Fitting a minibinder to a HAMP domain-containing protein from Simiduia

A tryptophan sits on the helical face of our target, with tyrosines and acidic side chains for neighbours. The target is a HAMP domain-containing protein from Simiduia, possibly just one domain of it, and its designed partner is an 82-residue minibinder. Every structure and every change in binding we discuss is computed by a model, and none is measured.

Here is the target: MTHICISDAIEILEELVACLDDAYWEAGTIEDKDRFYNLIYAINRELSELSKLSVQDHNLAYERISLEFTQAKDRLNALKNSVDTQVLRSRTAQHLADCLVSMQQMLG

And here is the starting binder: NRRIRITLRLYFAELWYYLYRADRAVDRGEGSDELRGYVDELSESLSRLYDFFRRNYIDDRRYERRMRRFERREGYWRRLLQ

The two are predicted to dock like this:
Amino acid sequence: MTHICISDAIEILEELVACLDDAYWEAGTIEDKDRFYNLIYAINRELSELSKLSVQDHNLAYERISLEFTQAKDRLNALKNSVDTQVLRSRTAQHLADCLVSMQQMLG
Amino acid sequence: NRRIRITLRLYFAELWYYLYRADRAVDRGEGSDELRGYVDELSESLSRLYDFFRRNYIDDRRYERRMRRFERREGYWRRLLQ
């Protein structure tokens, strides 16, 4: 199990949002847009909670805070396992896959 | 600046909400009044975000590129609503 600090988690989550942003705009169906939007929403909820913490606390070990992100974990893992089935540009698919690996390592 | 980044995240969350609702309104065949409502809210949110950029002298190309995506989609829907 890899332990990362809160500042590392913020970087990973912000990059994941950027990848999901690209995926949303490239998605060809409303079902895929729904999936990507709901993940963006959940990750932004977690980032909002992390933003409430003191900067002094950013060296502490990261643990999930928000209910929305906790409930999104299974959806993110499912997306990681199915990225190659998404109708996305190759660069977007690769970036999303890399971000999801980082997220999985962060979450243990 | 941390305070600015937090505020920008809140603005973009609002933009995403109205954009997403507009996309669903079109896909599900909701009436033009529903679409117009979401597009109006998106326009107001964009205007507030541009004002925030000006007041705080923000010059960040990544945020500006993301804002332009919302603007282009807004423009598309406005043309449909004519």

That tryptophan is the target's Trp25. The binder's first helix runs along the site, from the target's Val55 past Tyr37 and Tyr24 to Ile30, while its third helix meets Trp25, Asp21 and Asp22. All mutations are in the binder, and each trial builds on the best design so far.

We begin with W16H/R69F. Trp16, in the first helix, lies against the target's Asp21, Tyr24, Trp25, Tyr37 and Ile40. Arg69, in the third, forms salt bridges to Asp21 and Asp22 and rests on Trp25. With these mutations, the binder is predicted to hold the target far less firmly. His16 hydrogen-bonds to Asp21 and touches Ile40 but leaves the aromatic rings, and Phe69 meets Asp21 and Trp25 without a charge. Lost hydrophobic cover and lost ion pairs may both contribute.

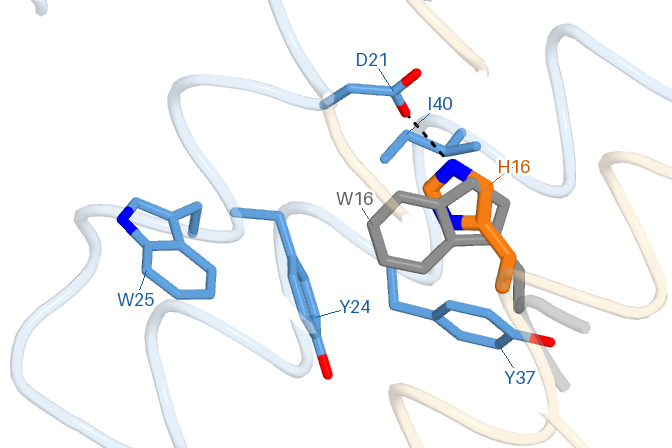
W16H, with the old side chain in gray, the new in orange, and the target's Asp21, Tyr24, Trp25, Tyr37 and Ile40 in blue. These views use one predicted model apiece and draw its polar contacts as dashes; the discussion ignores those that don't recur across predictions.

Next is L19A, at a first-helix leucine that leans on the target's Tyr24 and Trp25. Predicted binding stays level, and we keep the starting design. Alanine only grazes those rings, while the binder's Asp23 gains a salt bridge to the target's Lys33. The leucine's bulk seems dispensable.

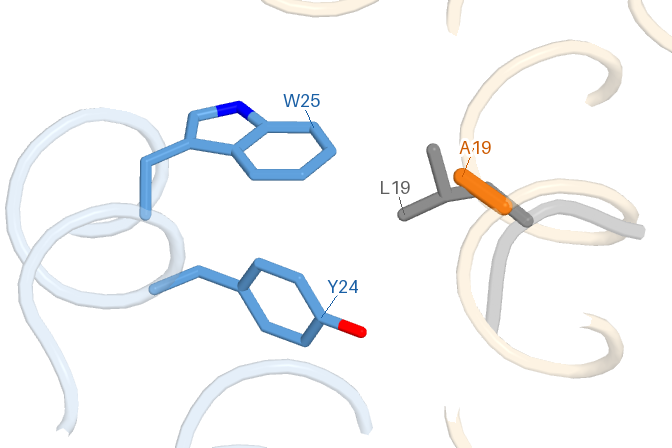
L19A beside the target's Tyr24 and Trp25.

Now take W16Y/Y20N/F70I/R73E. Besides Trp16, this replaces Tyr20, which hydrogen-bonds to the target's Asp34 and lies against Tyr37, and Phe70 and Arg73, both on the target's Trp25. The set is predicted to leave a far poorer binder, and the model cannot place it reliably. Disturbing aromatic packing on both helices is a plausible cause, though we cannot single out a mutation.

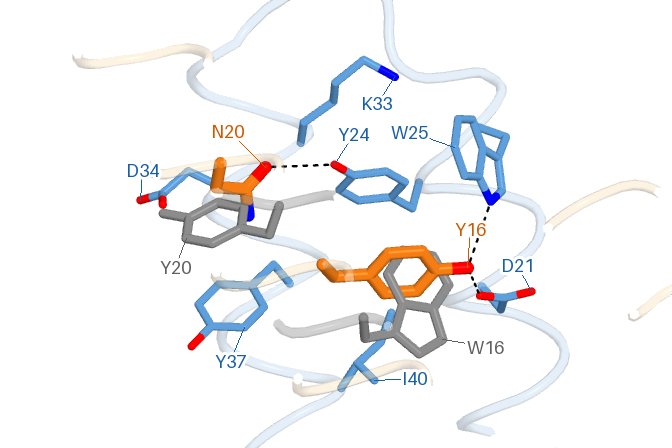
W16Y and Y20N among the target's Asp21, Tyr24, Trp25, Lys33, Asp34, Tyr37 and Ile40.

Y20Q changes only the tyrosine that meets the target's Asp34 and Tyr37. This binder is expected to bind more weakly. Glutamine keeps the hydrogen bond and still touches Tyr37, but no longer packs against Asp34. So the hydrogen bond is apparently not enough, and the broad ring probably matters too.

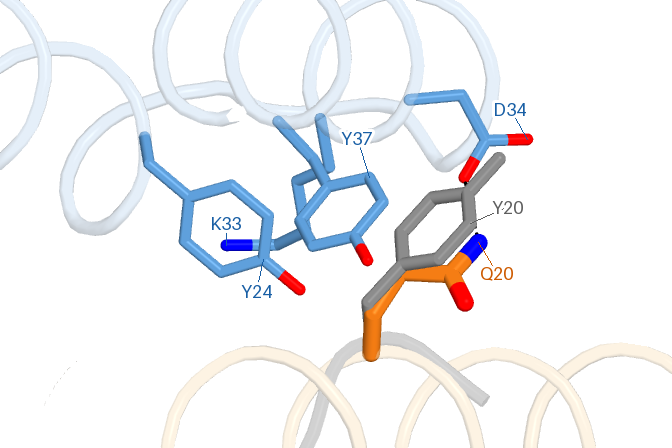
Y20Q with the target's Tyr24, Lys33, Asp34 and Tyr37.

In R5K/L19P/R69Q/F70K, we replace Arg5, which pairs with the target's Glu14, along with Leu19, Arg69 and Phe70, all touching the target's Trp25. The variant engages the target far less strongly in the model, with no dependable binding position. Proline lacks the backbone hydrogen a helix needs, so Pro19 is a suspect, as is losing the ring at position 70.

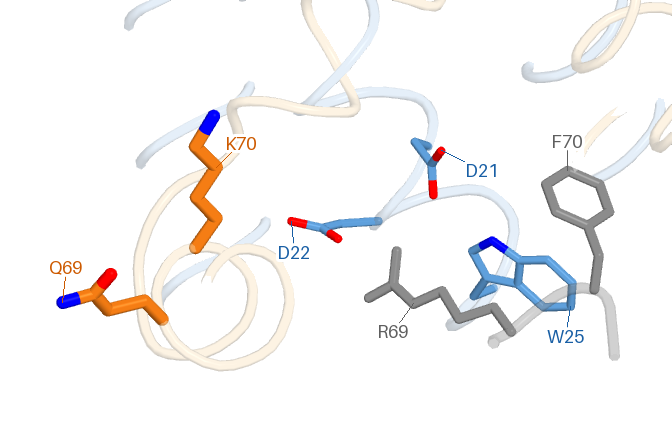
R69Q and F70K, laid onto the earlier design's pose, near the target's Asp21, Asp22 and Trp25.

R2I/R69K changes Arg2, which touches the target's Val55 at one end of the site, and Arg69, with its bridges to Asp21 and Asp22. The binder is predicted to hold on about as firmly, so neither mutation is kept. Ile2 only brushes Val55, and Lys69 retains Asp22 and Trp25 while letting go of Asp21. Neither arginine looks essential.

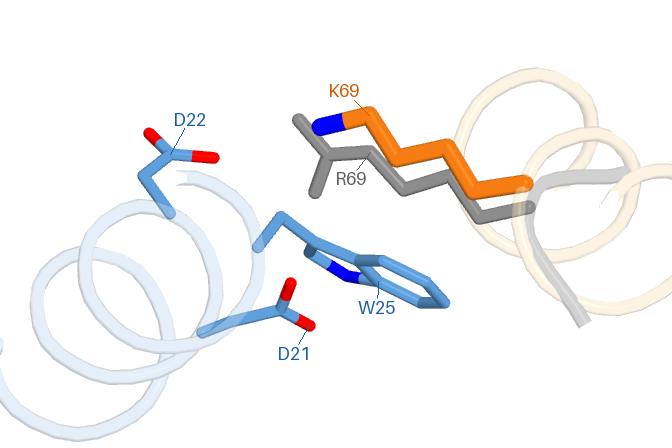
R69K facing the target's Asp21, Asp22 and Trp25.

F70Y adds a hydroxyl to the third-helix ring that rests on the target's Trp25. Computed binding goes up, and this becomes the best design so far. Tyr70 stays on Trp25, while the binder's Trp16 loses touch with it. These contacts do not explain the gain, although a hydroxyl could suit a spot so close to acidic side chains.

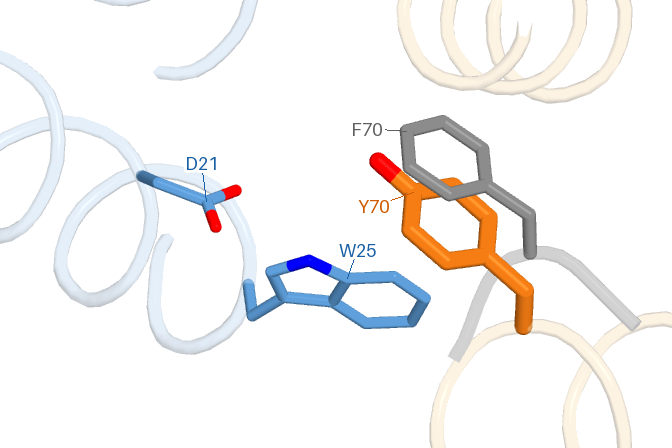
F70Y next to the target's Asp21 and Trp25.

Then comes W16L/R73N. Trp16 now rests on the target's Tyr37 and Ile40, and Arg73 touches Trp25 while sitting near the target's Lys33, a like charge. Against the best design so far, the pair is predicted to give a better binder, and both carry forward. Leu16 reaches Tyr24 as well as Tyr37 and Ile40, and Asn73 keeps Trp25 without the positive charge. Elsewhere, the binder's Arg9 trades its bridge to Glu14 for contact with Asn44. A neater hydrophobic fit, less repulsion, or both could be responsible.

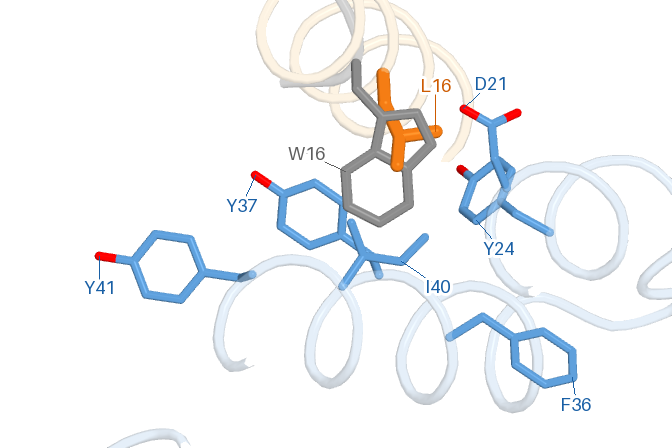
W16L among the target's Asp21, Tyr24, Phe36, Tyr37, Ile40 and Tyr41.

Consider A13M/R66D. Ala13, in the first helix, just grazes the target's Asn44. Arg66, in the third, lies on the target's Ala18 and pairs with Asp21. This binder is expected to bind far more weakly, and the model finds no convincing complex. Aspartate would face a like charge, and methionine may crowd a tight space.

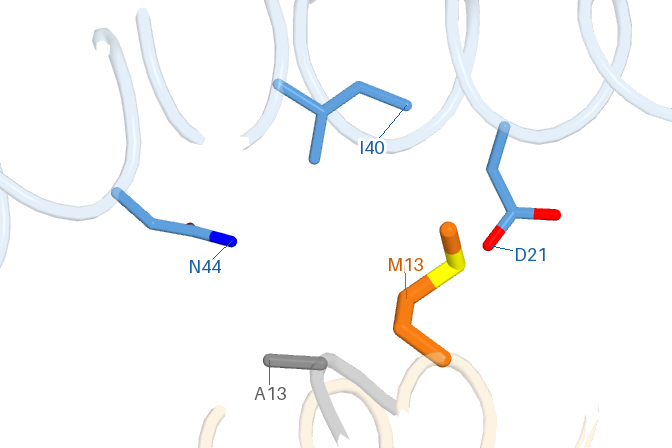
A13M, laid onto the earlier design's pose, near the target's Asp21, Ile40 and Asn44.

I6T/D23F works on the first helix. Ile6 has only slight contact with the target's Ser51, while Asp23 hydrogen-bonds to Tyr24 and forms a salt bridge with Lys33. Modelled engagement is far weaker, and the binder's placement is uncertain. Phenylalanine can make neither polar interaction and brings considerable bulk, which may be the trouble, though Thr6 could share the blame.

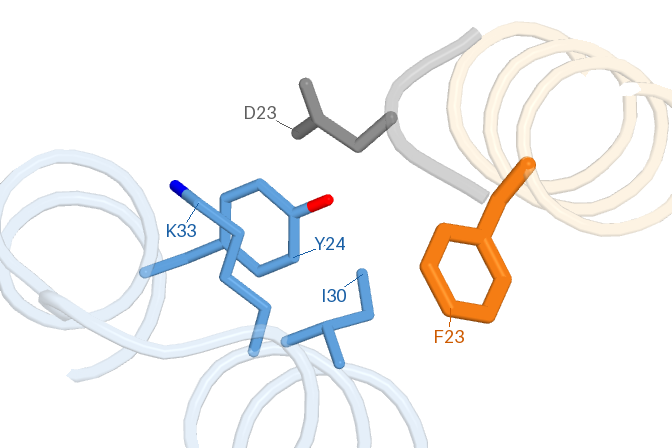
D23F, laid onto the earlier design's pose, with the target's Tyr24, Ile30 and Lys33.

R69Q, by itself, replaces the arginine that bridges to the target's Asp21 and Asp22 and covers Trp25. With it, the binder is predicted to hold the target about as firmly, and we leave it behind. Glutamine keeps only the Trp25 contact. Those salt bridges apparently add little, perhaps because water competes well for surface charges.

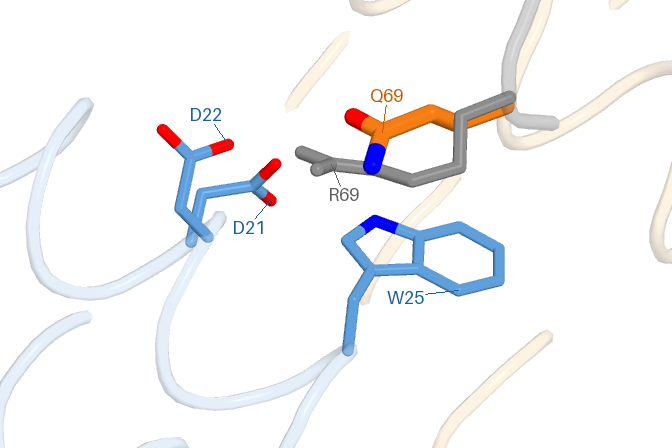
R69Q beside the target's Asp21, Asp22 and Trp25.

Now R9I/Y17N/Y20W/R69E. Arg9 lies along the target's Asn44 and Leu47 and hydrogen-bonds to Ser51, and Tyr17 skims Tyr37. Tyr20 meets the target's Tyr24, Asp34 and Tyr37, and Arg69 faces the aspartates. Predicted binding falls sharply, with no trustworthy arrangement of the two proteins. Glu69 would put acid against acid, and Trp20 may fit poorly where tyrosine sat, but the effects cannot be separated.

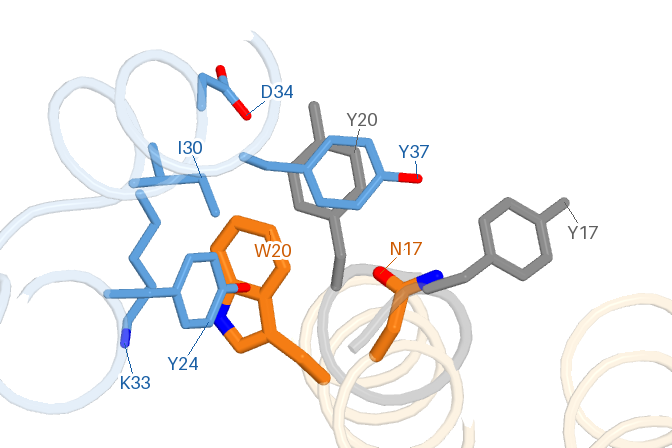
Y20W and Y17N, laid onto the earlier design's pose, near the target's Tyr24, Ile30, Lys33, Asp34 and Tyr37.

In R2K/R5Q/D27P/R66L, Arg2 starts out touching the target's Val55 and hydrogen-bonding to the backbone of Ser51. Arg5 pairs with the target's Glu11 and Glu14, Asp27 rests on Ile30, and Arg66 pairs with Asp21. The set is predicted to leave a poorer binder. Lys2 keeps Val55, but Gln5 and Pro27 make no lasting contact, and Leu66 hardly reaches Asp21. The binder's Arg62 also loses its bridge to Glu15, though Arg9 gains one to Glu14. Fewer charge pairs and a proline in the helix could each cost something.

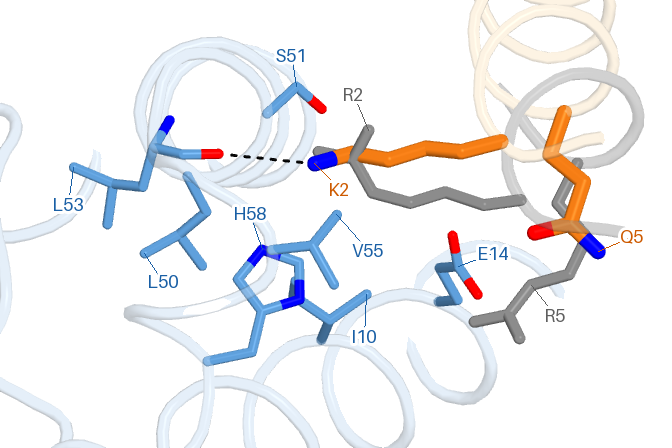
R2K and R5Q with the target's Ile10, Glu14, Leu50, Ser51, Leu53, Val55 and His58.

R9Q shortens and neutralizes the side chain that meets the target's Asn44, Leu47 and Ser51. This binder is expected to bind about as strongly, and it is not adopted. Glutamine retains just the Leu47 contact, suggesting that neither the charge nor the hydrogen bond to Ser51 is crucial.

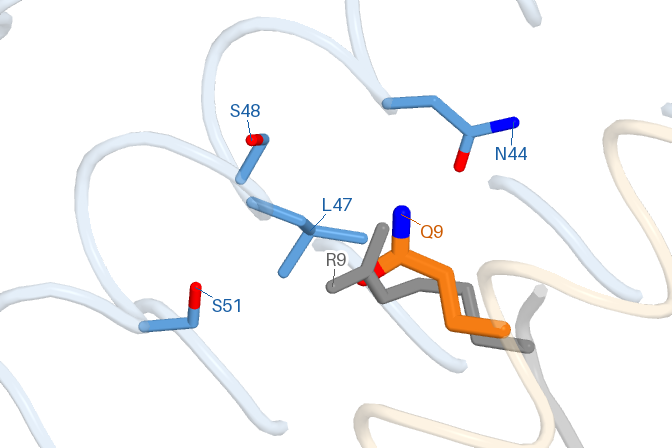
R9Q along the target's Asn44, Leu47, Ser48 and Ser51.

Next, R5G/L16Q/D23H/R24K. Arg5 pairs with the target's Glu11 and Glu14, and Leu16 sits against Tyr24, Tyr37 and Ile40. Asp23 links to the target's Tyr24 and Lys33, and Arg24 touches Ile30. In the model, the variant engages the target about as strongly, so the best design so far stands. Gly5 loses contact and Gln16 touches its neighbours only lightly. However, His23 keeps the hydrogen bond to Tyr24, Lys24 gains a bridge to Asp34, and the binder's Arg9 picks up Glu14. Gains may be offsetting losses.

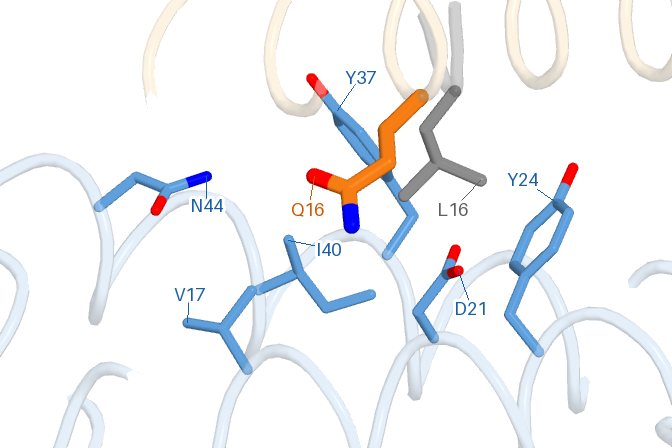
L16Q among the target's Val17, Asp21, Tyr24, Tyr37, Ile40 and Asn44.

R5T/Y17P changes that same glutamate-pairing arginine and the tyrosine that skims the target's Tyr37. With these, the binder is predicted to hold on far less firmly, and it has no reliable docked position. Since a variant with glycine at position 5 held level, the likelier cause is proline disrupting the middle of the first helix.

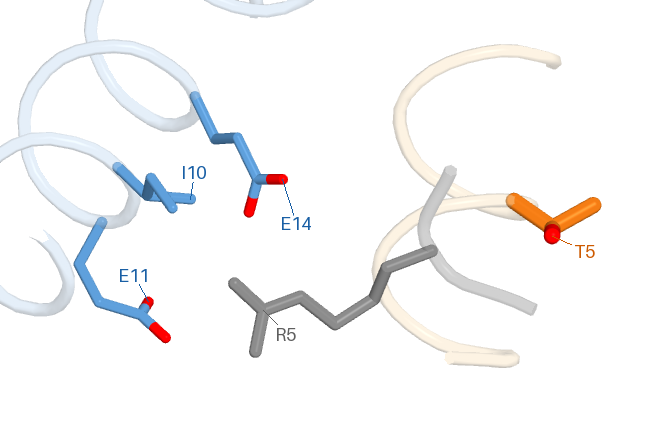
R5T, laid onto the earlier design's pose, near the target's Ile10, Glu11 and Glu14.

Take A13N/L16F/D27E/Y70F. Ala13 lies near the target's Asn44, Leu16 against Tyr24, Tyr37 and Ile40, and Asp27 on Ile30. Tyr70 rests on Trp25 and, in this design, hydrogen-bonds to the target's Asp21. Computed binding drops a long way. Asn13 gains a hydrogen bond to Asn44, Phe16 adds contact with Asp21, and Glu27 stays on Ile30, but Phe70 loses its hydrogen bond. That loss fits the earlier preference for tyrosine, and crowding at positions 13 and 16 may add to it. More contact need not mean a better fit.

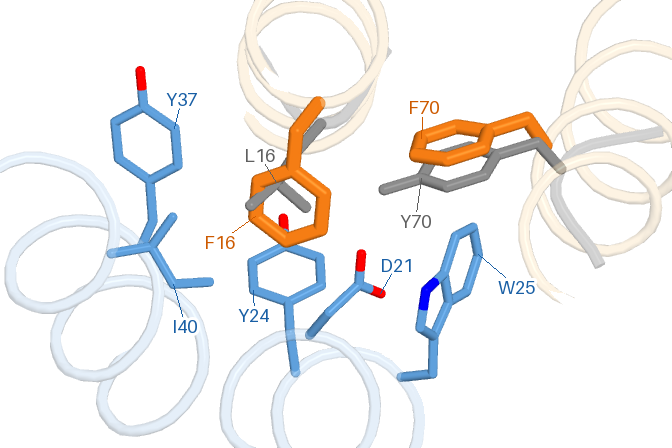
L16F and Y70F with the target's Asp21, Tyr24, Trp25, Tyr37 and Ile40.

Now R2F/L19A/Y57G/W77Y. Arg2 meets the target's Ser51 and Val55, and Leu19 leans on Tyr24 and Trp25. The binder's Tyr57, in a loop, and Trp77, in the third helix, have no lasting target contact. The set is predicted to make a better binder, and all of it is kept. Phe2 settles against the target's Ile10, Ser51 and His58, Ala19 touches Trp25, Tyr77 grazes it, and Gly57 stays clear of the target. L19A alone changed little earlier, so the new ring at position 2 is an appealing explanation, but no trial isolates it.

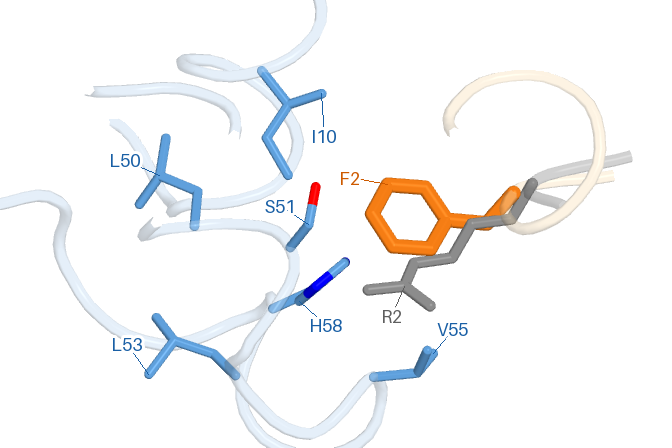
R2F among the target's Ile10, Leu50, Ser51, Leu53, Val55 and His58.

That gives us the overall best design, R2F/W16L/L19A/Y57G/F70Y/R73N/W77Y, with a confidently modelled interface and predicted binding far stronger than at the start.

Here is its sequence: NFRIRITLRLYFAELLYYAYRADRAVDRGEGSDELRGYVDELSESLSRLYDFFRRNGIDDRRYERRMRRYERNEGYYRRLLQ

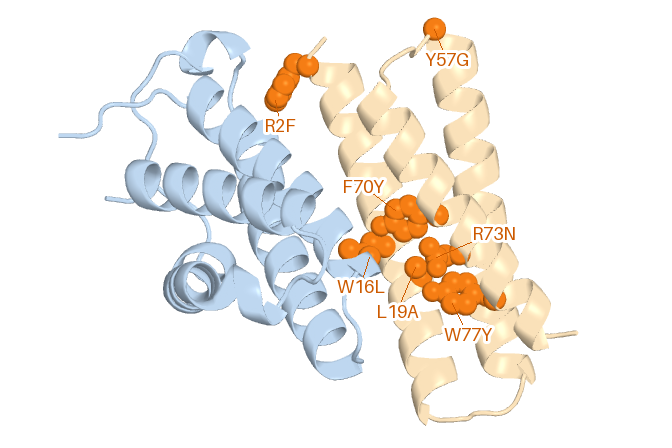
The whole final complex, target in pale blue and binder in pale orange, with side chains that differ from the start as orange spheres.

So what does this target want? The predictions most clearly favor tyrosines at binder positions 20 and 70, each combining ring packing with a hydrogen bond to an aspartate. Tyr20 serves the target's Tyr37 and Asp34, and Tyr70 serves Trp25 and Asp21. On evidence from combined mutations, they also favor leucine at 16 against the target's Tyr24, Tyr37 and Ile40, a neutral residue at 73 near Lys33, and phenylalanine at 2 beside Ile10 and His58.

More tentatively, they favor keeping position 13 small, position 23 able to hydrogen-bond to the target's Tyr24, and position 66 positive opposite Asp21. Positions 9 and 69 tolerate glutamine, and 19 tolerates alanine. What the predictions suggest avoiding is proline in the first helix, acidic side chains facing the target's Asp21 and Asp22, and giving up either of those two tyrosines.